Mutations in an antibody Fv against Cystatin A3

The target is Cystatin A3 from Acytosteliaceae, possibly a single domain of it: MLGSIKPHEVDAEVIAAVNAVRADSKLAAIQGSFVPVQAGSQVVAGTNYFVKVEVNGGFVHLRIFKALNGEYSLHSIQEGKTLEEPITYF

The starting Fv, with each chain numbered sequentially: VH: QVQLVQSGAEVKETGESLNISCKVSGNSFTDHDISWVRQMPGNGLEWMGRIDPGKSKTNYRPSFQGHVTISADKSTSTAYLQWRSLKASDTAMYYCARIDIVGFTPKGDLETIDIWGQGTMVTVSS VL: EIVMTQSPLTLPVTPGAPASISCRSSQSLLYSNGYSLLDWYLQKPGQSPQLLIYLASNRASGVPDRFSGSGSGTDFTLKISRVEAEDVGVYYCMQSLEGYDFGQGTRLEIK

All structures and binding outcomes here are computed, not measured.

The first step combines heavy-chain F104N and D109S, and the model says they greatly weaken the interface. Heavy-chain Phe104 lies against target Ile5, Lys6, Pro7 and Ile87, and its backbone hydrogen-bonds to that of Ile87, while Asp109 only grazes target Pro7. The variant cannot be placed reliably. A small amide probably suits this largely nonpolar patch poorly, though the two mutations are not separated.

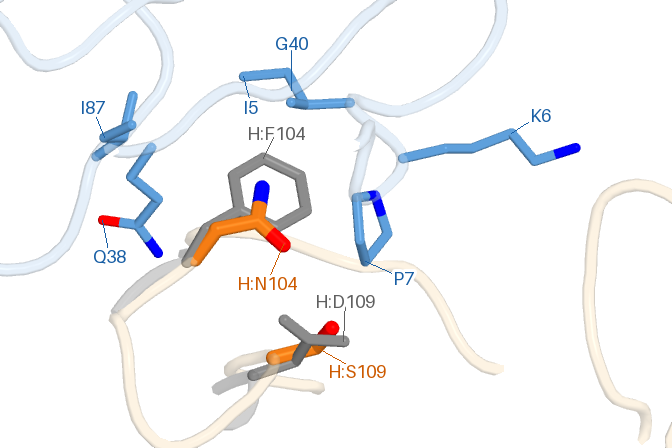
Heavy-chain F104N and D109S near target Ile5, Pro7 and Ile87, with old side chains gray, new ones orange and target residues blue. The close-ups each come from a single predicted structure, whose polar contacts are dashed; the description keeps to bonds found in a majority of the models.

Heavy-chain D31L and D109S with light-chain Y35Q are predicted to weaken binding sharply. The two aspartates just brush target Lys6 and Pro7, but light-chain Tyr35 hydrogen-bonds to target Glu85 and rests on Glu85 and Pro86. No dependable pose emerges, and I suspect the lost ring most.

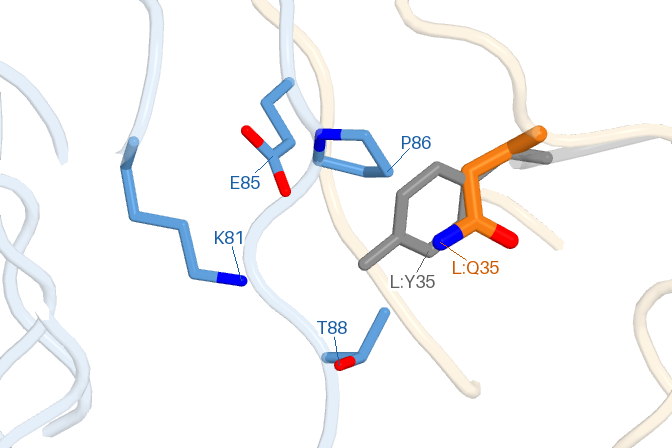
Light-chain Y35Q with target Glu85 and Pro86.

For heavy-chain G103D with light-chain S32M and Y35D, the computed verdict is strongly destabilizing, again without a settled pose. Heavy-chain Gly103 skims target residues 86 to 88, and light-chain Ser32 skims 84 to 86. Besides removing the tyrosine, this step brings acids toward target Glu84 and Glu85, where repulsion is plausible.

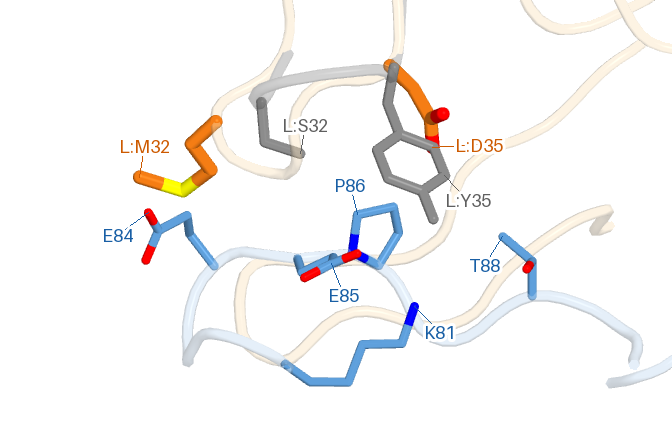
Light-chain Y35D and S32M, laid onto the earlier pose, near target Glu84, Glu85 and Pro86.

With heavy-chain F104I and P106H built in, the target is expected to find a much tighter partner. Heavy-chain Ile104 keeps target Ile5, Pro7 and the backbone bond to Ile87, trading side-chain contact with Lys6 and Ile87 for Gln38. Heavy-chain His106 holds the proline's contact with target Leu83 and adds Glu84. Either could supply the gain, and both enter the working design.

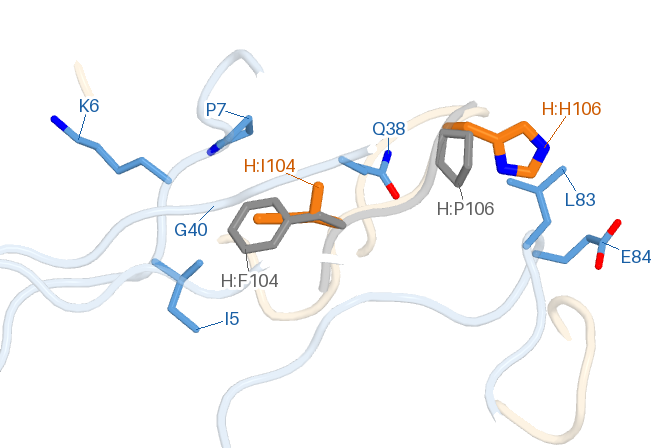
Heavy-chain F104I and P106H with target Ile5, Pro7, Gln38, Leu83 and Glu84.

Heavy-chain L110Y, for its part, lowers predicted affinity severely. The leucine sits on target Pro86, and with tyrosine the model finds no convincing arrangement. I infer that there is too little room for a long, rigid ring.

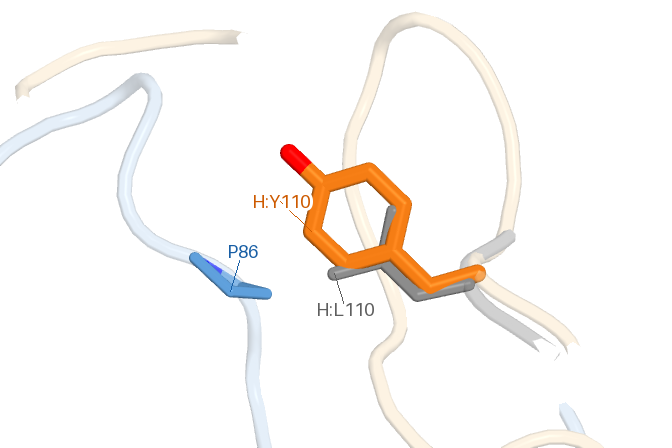
Heavy-chain L110Y beside target Pro86.

The model says light-chain S32F weakens the interface. The serine hardly reaches target Glu84, whereas the phenylalanine presses against it, as does neighboring light-chain Asn33. But light-chain Tyr31 leaves target Pro86, and light-chain Tyr35 loses both its hydrogen bond and its packing with target Glu85. The new contacts seem to displace more useful ones.

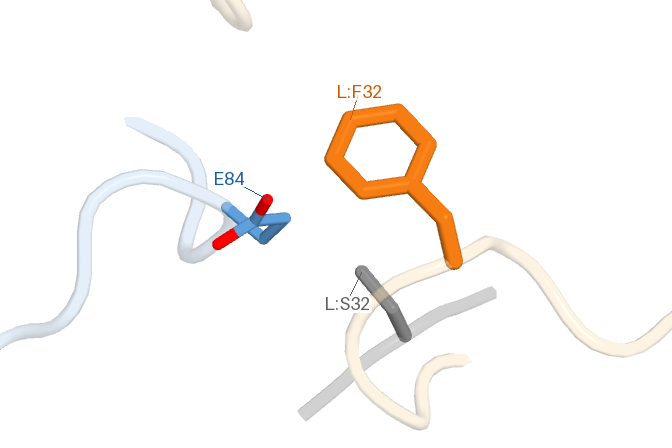
Light-chain S32F beside target Glu84.

Heavy-chain G103L with light-chain Y31Q and L55D is predicted to bind far more weakly, and its pose is uncertain. Light-chain Tyr31 had been lying on target Pro86, with heavy-chain Gly103 and light-chain Leu55 both grazing target Thr88. Crowding at the glycine, the missing ring or the new charge could each be responsible.

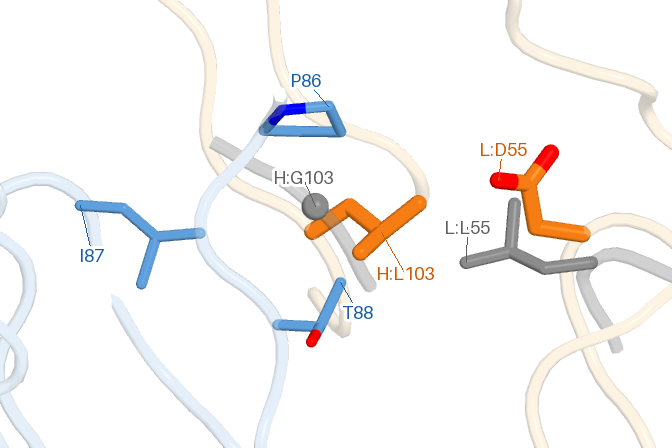
Heavy-chain G103L and light-chain L55D near target Pro86, Ile87 and Thr88.

For heavy-chain H106Q, the computed verdict is stabilizing. Like the histidine, the glutamine touches target Leu83, but it gives up Glu84, lies against Gln38 and hydrogen-bonds to the backbone of Val37. A flexible amide apparently reaches polar partners that the ring misses. Heavy-chain Gln106 joins the working design.

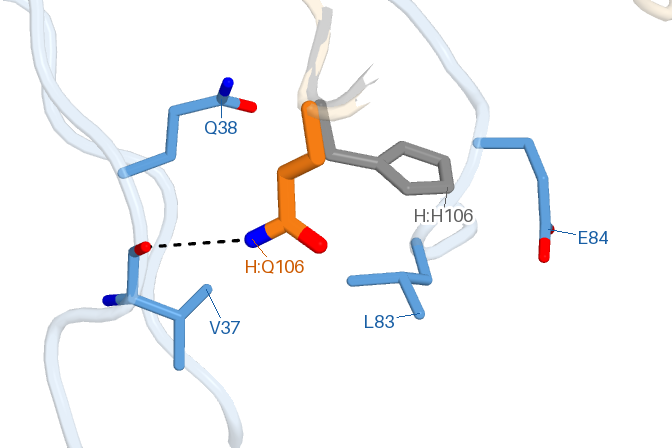
Heavy-chain H106Q with target Val37, Gln38, Leu83 and Glu84.

Given heavy-chain I104V, D109G and L110A, the target should find a much looser partner, by prediction. No trustworthy pose results. The mutations trim the side chains covering target Ile5, Pro7 and Pro86, and the glycine may loosen CDR-H3 as well. Lost nonpolar surface is a reasonable explanation for the group.

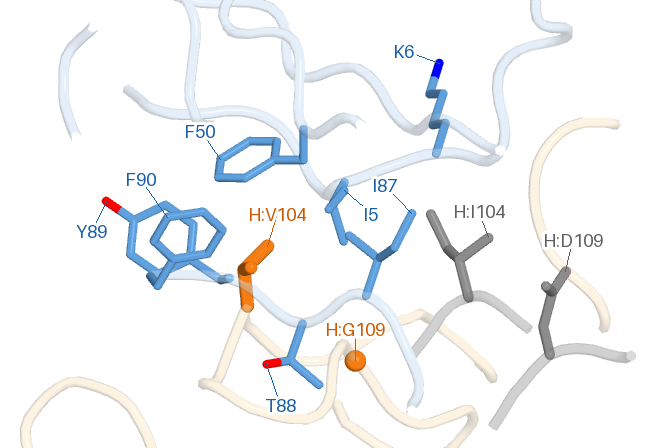
Heavy-chain I104V and D109G, laid onto the earlier pose, with target Ile5, Lys6 and Ile87.

Light-chain Y35K cuts modelled affinity steeply. One might expect lysine to pair with target Glu85, but it keeps only the tyrosine's contact with Pro86. Light-chain Tyr31 also loses target Pro86 and a hydrogen bond to the Glu84 backbone, and a new bond from heavy-chain Gln106 to target Gln38 does not compensate. The ring's shape seems to matter more than complementary charge.

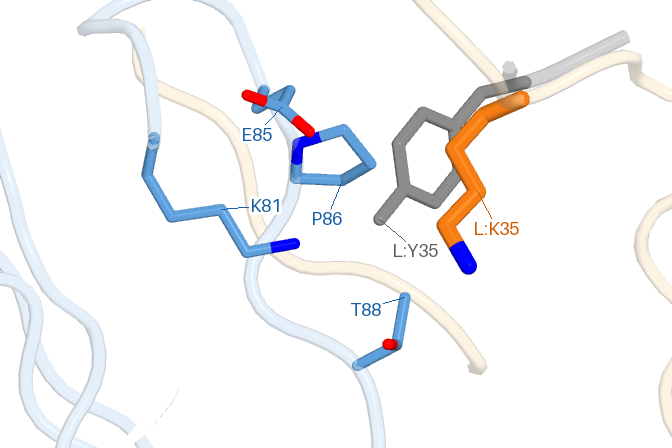
Light-chain Y35K with target Lys81, Glu85 and Pro86.

The model says light-chain L55I leaves the interface about as strong as before. Either isomer only brushes target Thr88, and light-chain Tyr31 loses its hydrogen bond to the target Glu84 backbone at no evident cost. The working design keeps leucine.

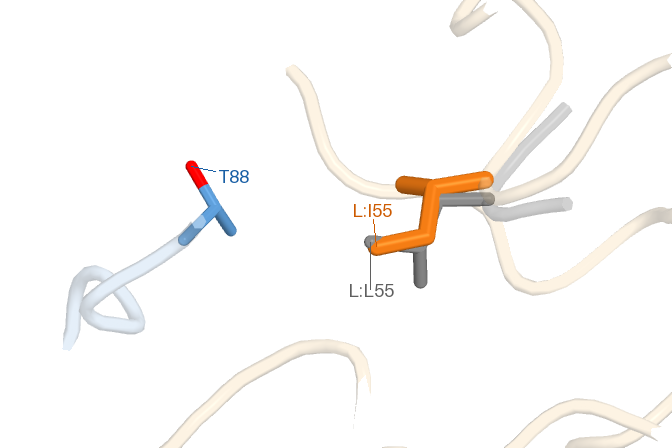
Light-chain L55I beside target Thr88.

Heavy-chain H32N is predicted to leave binding essentially unchanged. The histidine hydrogen-bonded to target Ser4 in the starting design but by now scarcely meets it, and asparagine makes no lasting contact. There seems little to lose here, and the mutation is not kept.

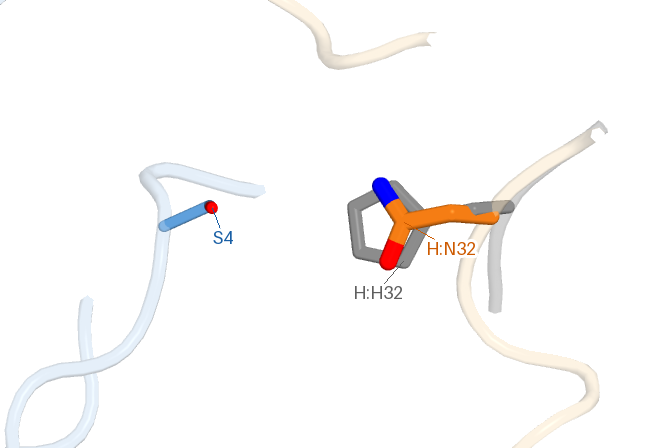
Heavy-chain H32N beside target Ser4.

For heavy-chain I104L and D109N with light-chain S32T, the calculation comes out as stabilizing. Heavy-chain Leu104 retains target Ile5, Pro7 and the backbone bond, and packs against Ile87 in place of Gln38. Heavy-chain Asn109 and light-chain Thr32 remain marginal contacts. Heavy-chain Gln106 gains a hydrogen bond to target Gln38, while light-chain Tyr31 eases off target Pro86. A better-fitting leucine is plausible, but this step cannot assign credit. All three mutations go into the working design.

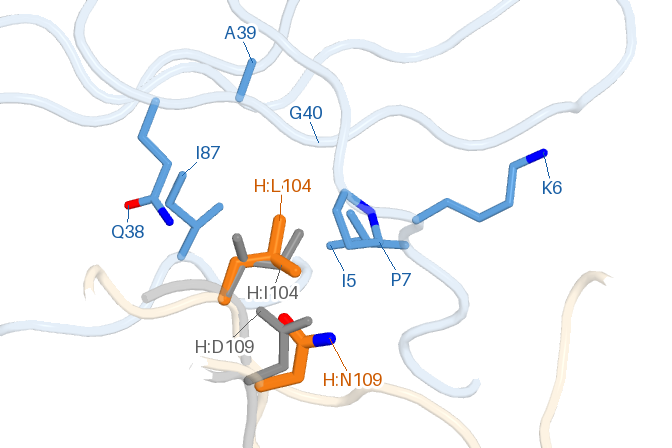
Heavy-chain I104L and D109N with target Ile5, Pro7, Gln38 and Ile87.

If heavy-chain I101F and light-chain Y31M and Y54F are introduced, the target is expected to find a looser partner. Heavy-chain Ile101 rests on target Pro7, whereas Phe101 spreads over Ile5, Lys6 and Pro7 and makes backbone hydrogen bonds to Ser4 and Ile5. Neither new light-chain residue holds the target. The pose shifts, so heavy-chain Thr30 bonds to target Lys6, and heavy-chain Asp31 trades its salt bridge with Lys6 for target Gln42 and Val43. Heavy-chain Leu104 stops packing on target Ile87, and light-chain Tyr35 on target Glu85. The new contacts apparently fail to repay these losses.

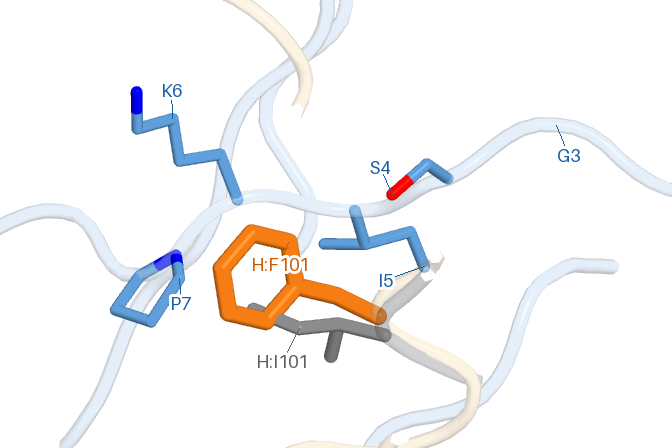
Heavy-chain I101F with target Ser4, Ile5, Lys6 and Pro7.

Heavy-chain T105Q and L110N with light-chain Y54W reduce predicted affinity drastically, leaving the pose unresolved. Heavy-chain Thr105 makes a backbone hydrogen bond with target Gln38 and, with heavy-chain Leu110, covers target Pro86. Light-chain Tyr54, in the framework, has no persistent contact. Putting amides around the proline is the likeliest problem, though it is not isolated.

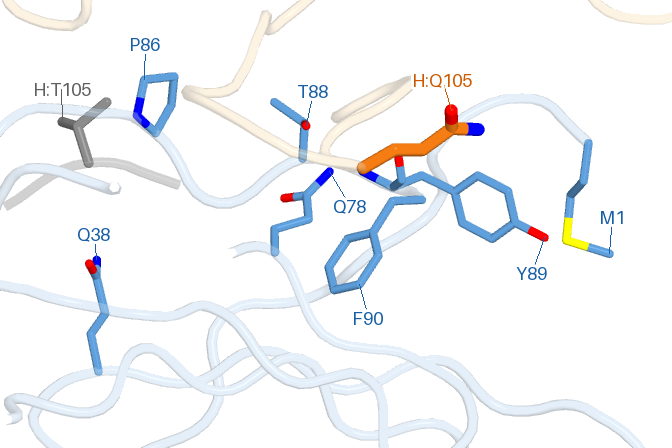
Heavy-chain T105Q, laid onto the earlier pose, with target Gln38 and Pro86.

The model says heavy-chain L104F, which restores the starting residue, greatly weakens the interface. Phenylalanine keeps all the leucine's contacts and adds target Lys6, and heavy-chain Gln106 now packs on target Gln38, so the contacts do not explain the result. The ring may simply fit less comfortably. Being a single mutation, it does show that leucine is preferred in this background.

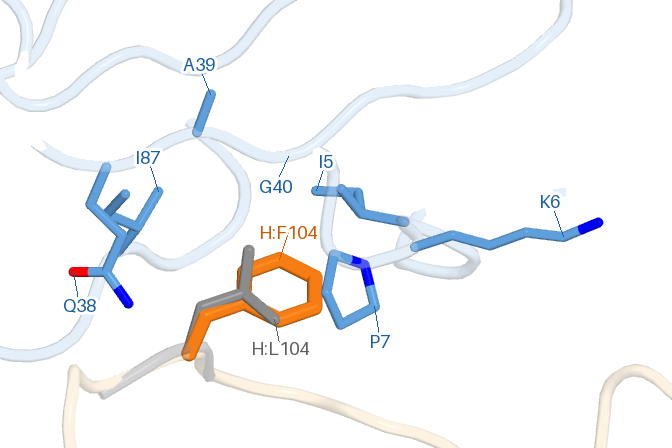
Heavy-chain L104F with target Ile5, Lys6, Pro7 and Ile87.

Heavy-chain R98L with light-chain Y54G and S61W is predicted to leave binding about the same. Heavy-chain Arg98 by now only grazes target Ser4, and leucine loses even that. Light-chain Gly54 brushes target Leu2, as Ser61 did, and light-chain Trp61 makes a backbone hydrogen bond with target Met1, which heavy-chain Asp114 and Ile115 also touch. A probably mobile terminus may offer little, or gains and losses may cancel. The working design stays as it is.

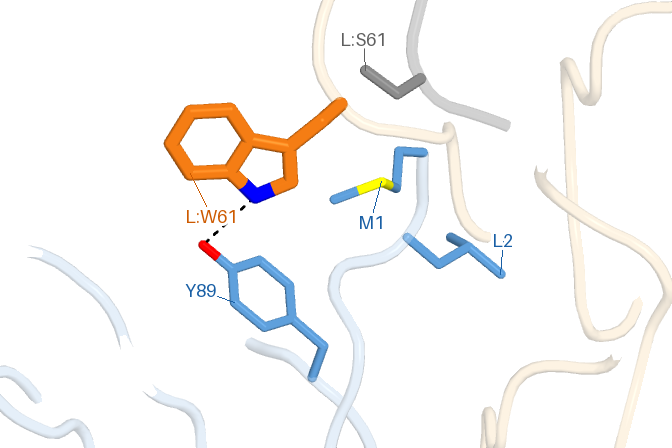
Light-chain S61W with target Met1, Leu2 and Tyr89.

For heavy-chain I101Q with light-chain Y31F, the computed verdict is strongly destabilizing, with no credible pose. Light-chain Tyr31 is only lightly in touch with target Glu84 and Pro86, while heavy-chain Ile101 sits on target Pro7. I suspect the polar replacement against that proline, but the missing hydroxyl may contribute.

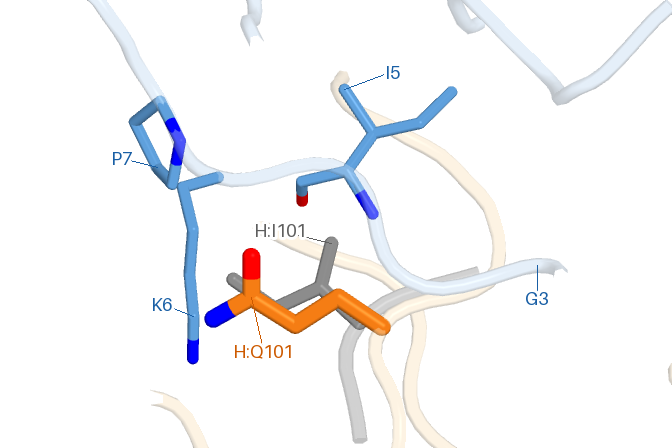
Heavy-chain I101Q with target Ile5, Lys6 and Pro7.

The best design carries heavy-chain F104L, P106Q and D109N and light-chain S32T. It is predicted to bind far better than the start, with a confidently modelled interface: VH: QVQLVQSGAEVKETGESLNISCKVSGNSFTDHDISWVRQMPGNGLEWMGRIDPGKSKTNYRPSFQGHVTISADKSTSTAYLQWRSLKASDTAMYYCARIDIVGLTQKGNLETIDIWGQGTMVTVSS VL: EIVMTQSPLTLPVTPGAPASISCRSSQSLLYTNGYSLLDWYLQKPGQSPQLLIYLASNRASGVPDRFSGSGSGTDFTLKISRVEAEDVGVYYCMQSLEGYDFGQGTRLEIK

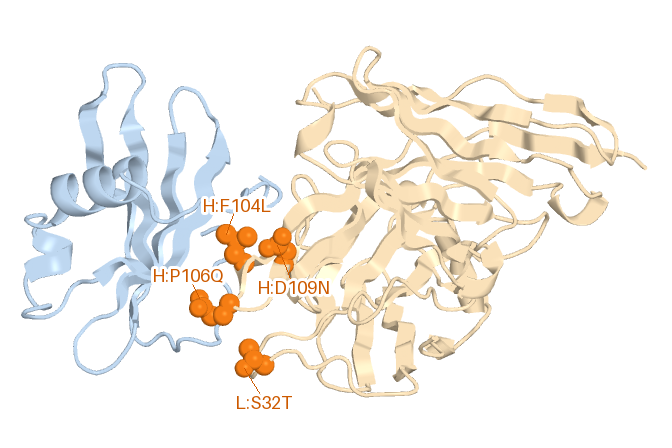
The final complex, with the target pale blue, the binder pale orange and side chains that differ from the start as orange spheres.

The predictions favor an interface carried by CDR-H3, with aliphatic side chains on the target's nonpolar spots. Heavy-chain 104 does best with leucine, against target Ile5, Pro7 and Ile87, with its backbone bonded to Ile87. Heavy-chain Ile101 covers target Pro7, and heavy-chain Thr105 and Leu110 cover target Pro86. Heavy-chain 106 favors glutamine, which can lie on target Leu83 while hydrogen-bonding to Gln38. Light-chain 35 favors tyrosine, against target Glu85 and Pro86. At the edge, heavy-chain Asp31 pairs with target Lys6 and heavy-chain Asp100 bonds to target Ser4, though neither is tested alone.

The predictions disfavor phenylalanine at heavy-chain 104 or light-chain 32, tyrosine at heavy-chain 110 and lysine at light-chain 35. Less certainly, since these come in combinations, they argue against making the nonpolar contacts smaller or polar, and against replacing heavy-chain Gly103. Heavy-chain 32 and light-chain 55 tolerate modest changes, and extra contacts bring no predicted benefit when they disturb the hold on target Glu85, Pro86 and Ile87.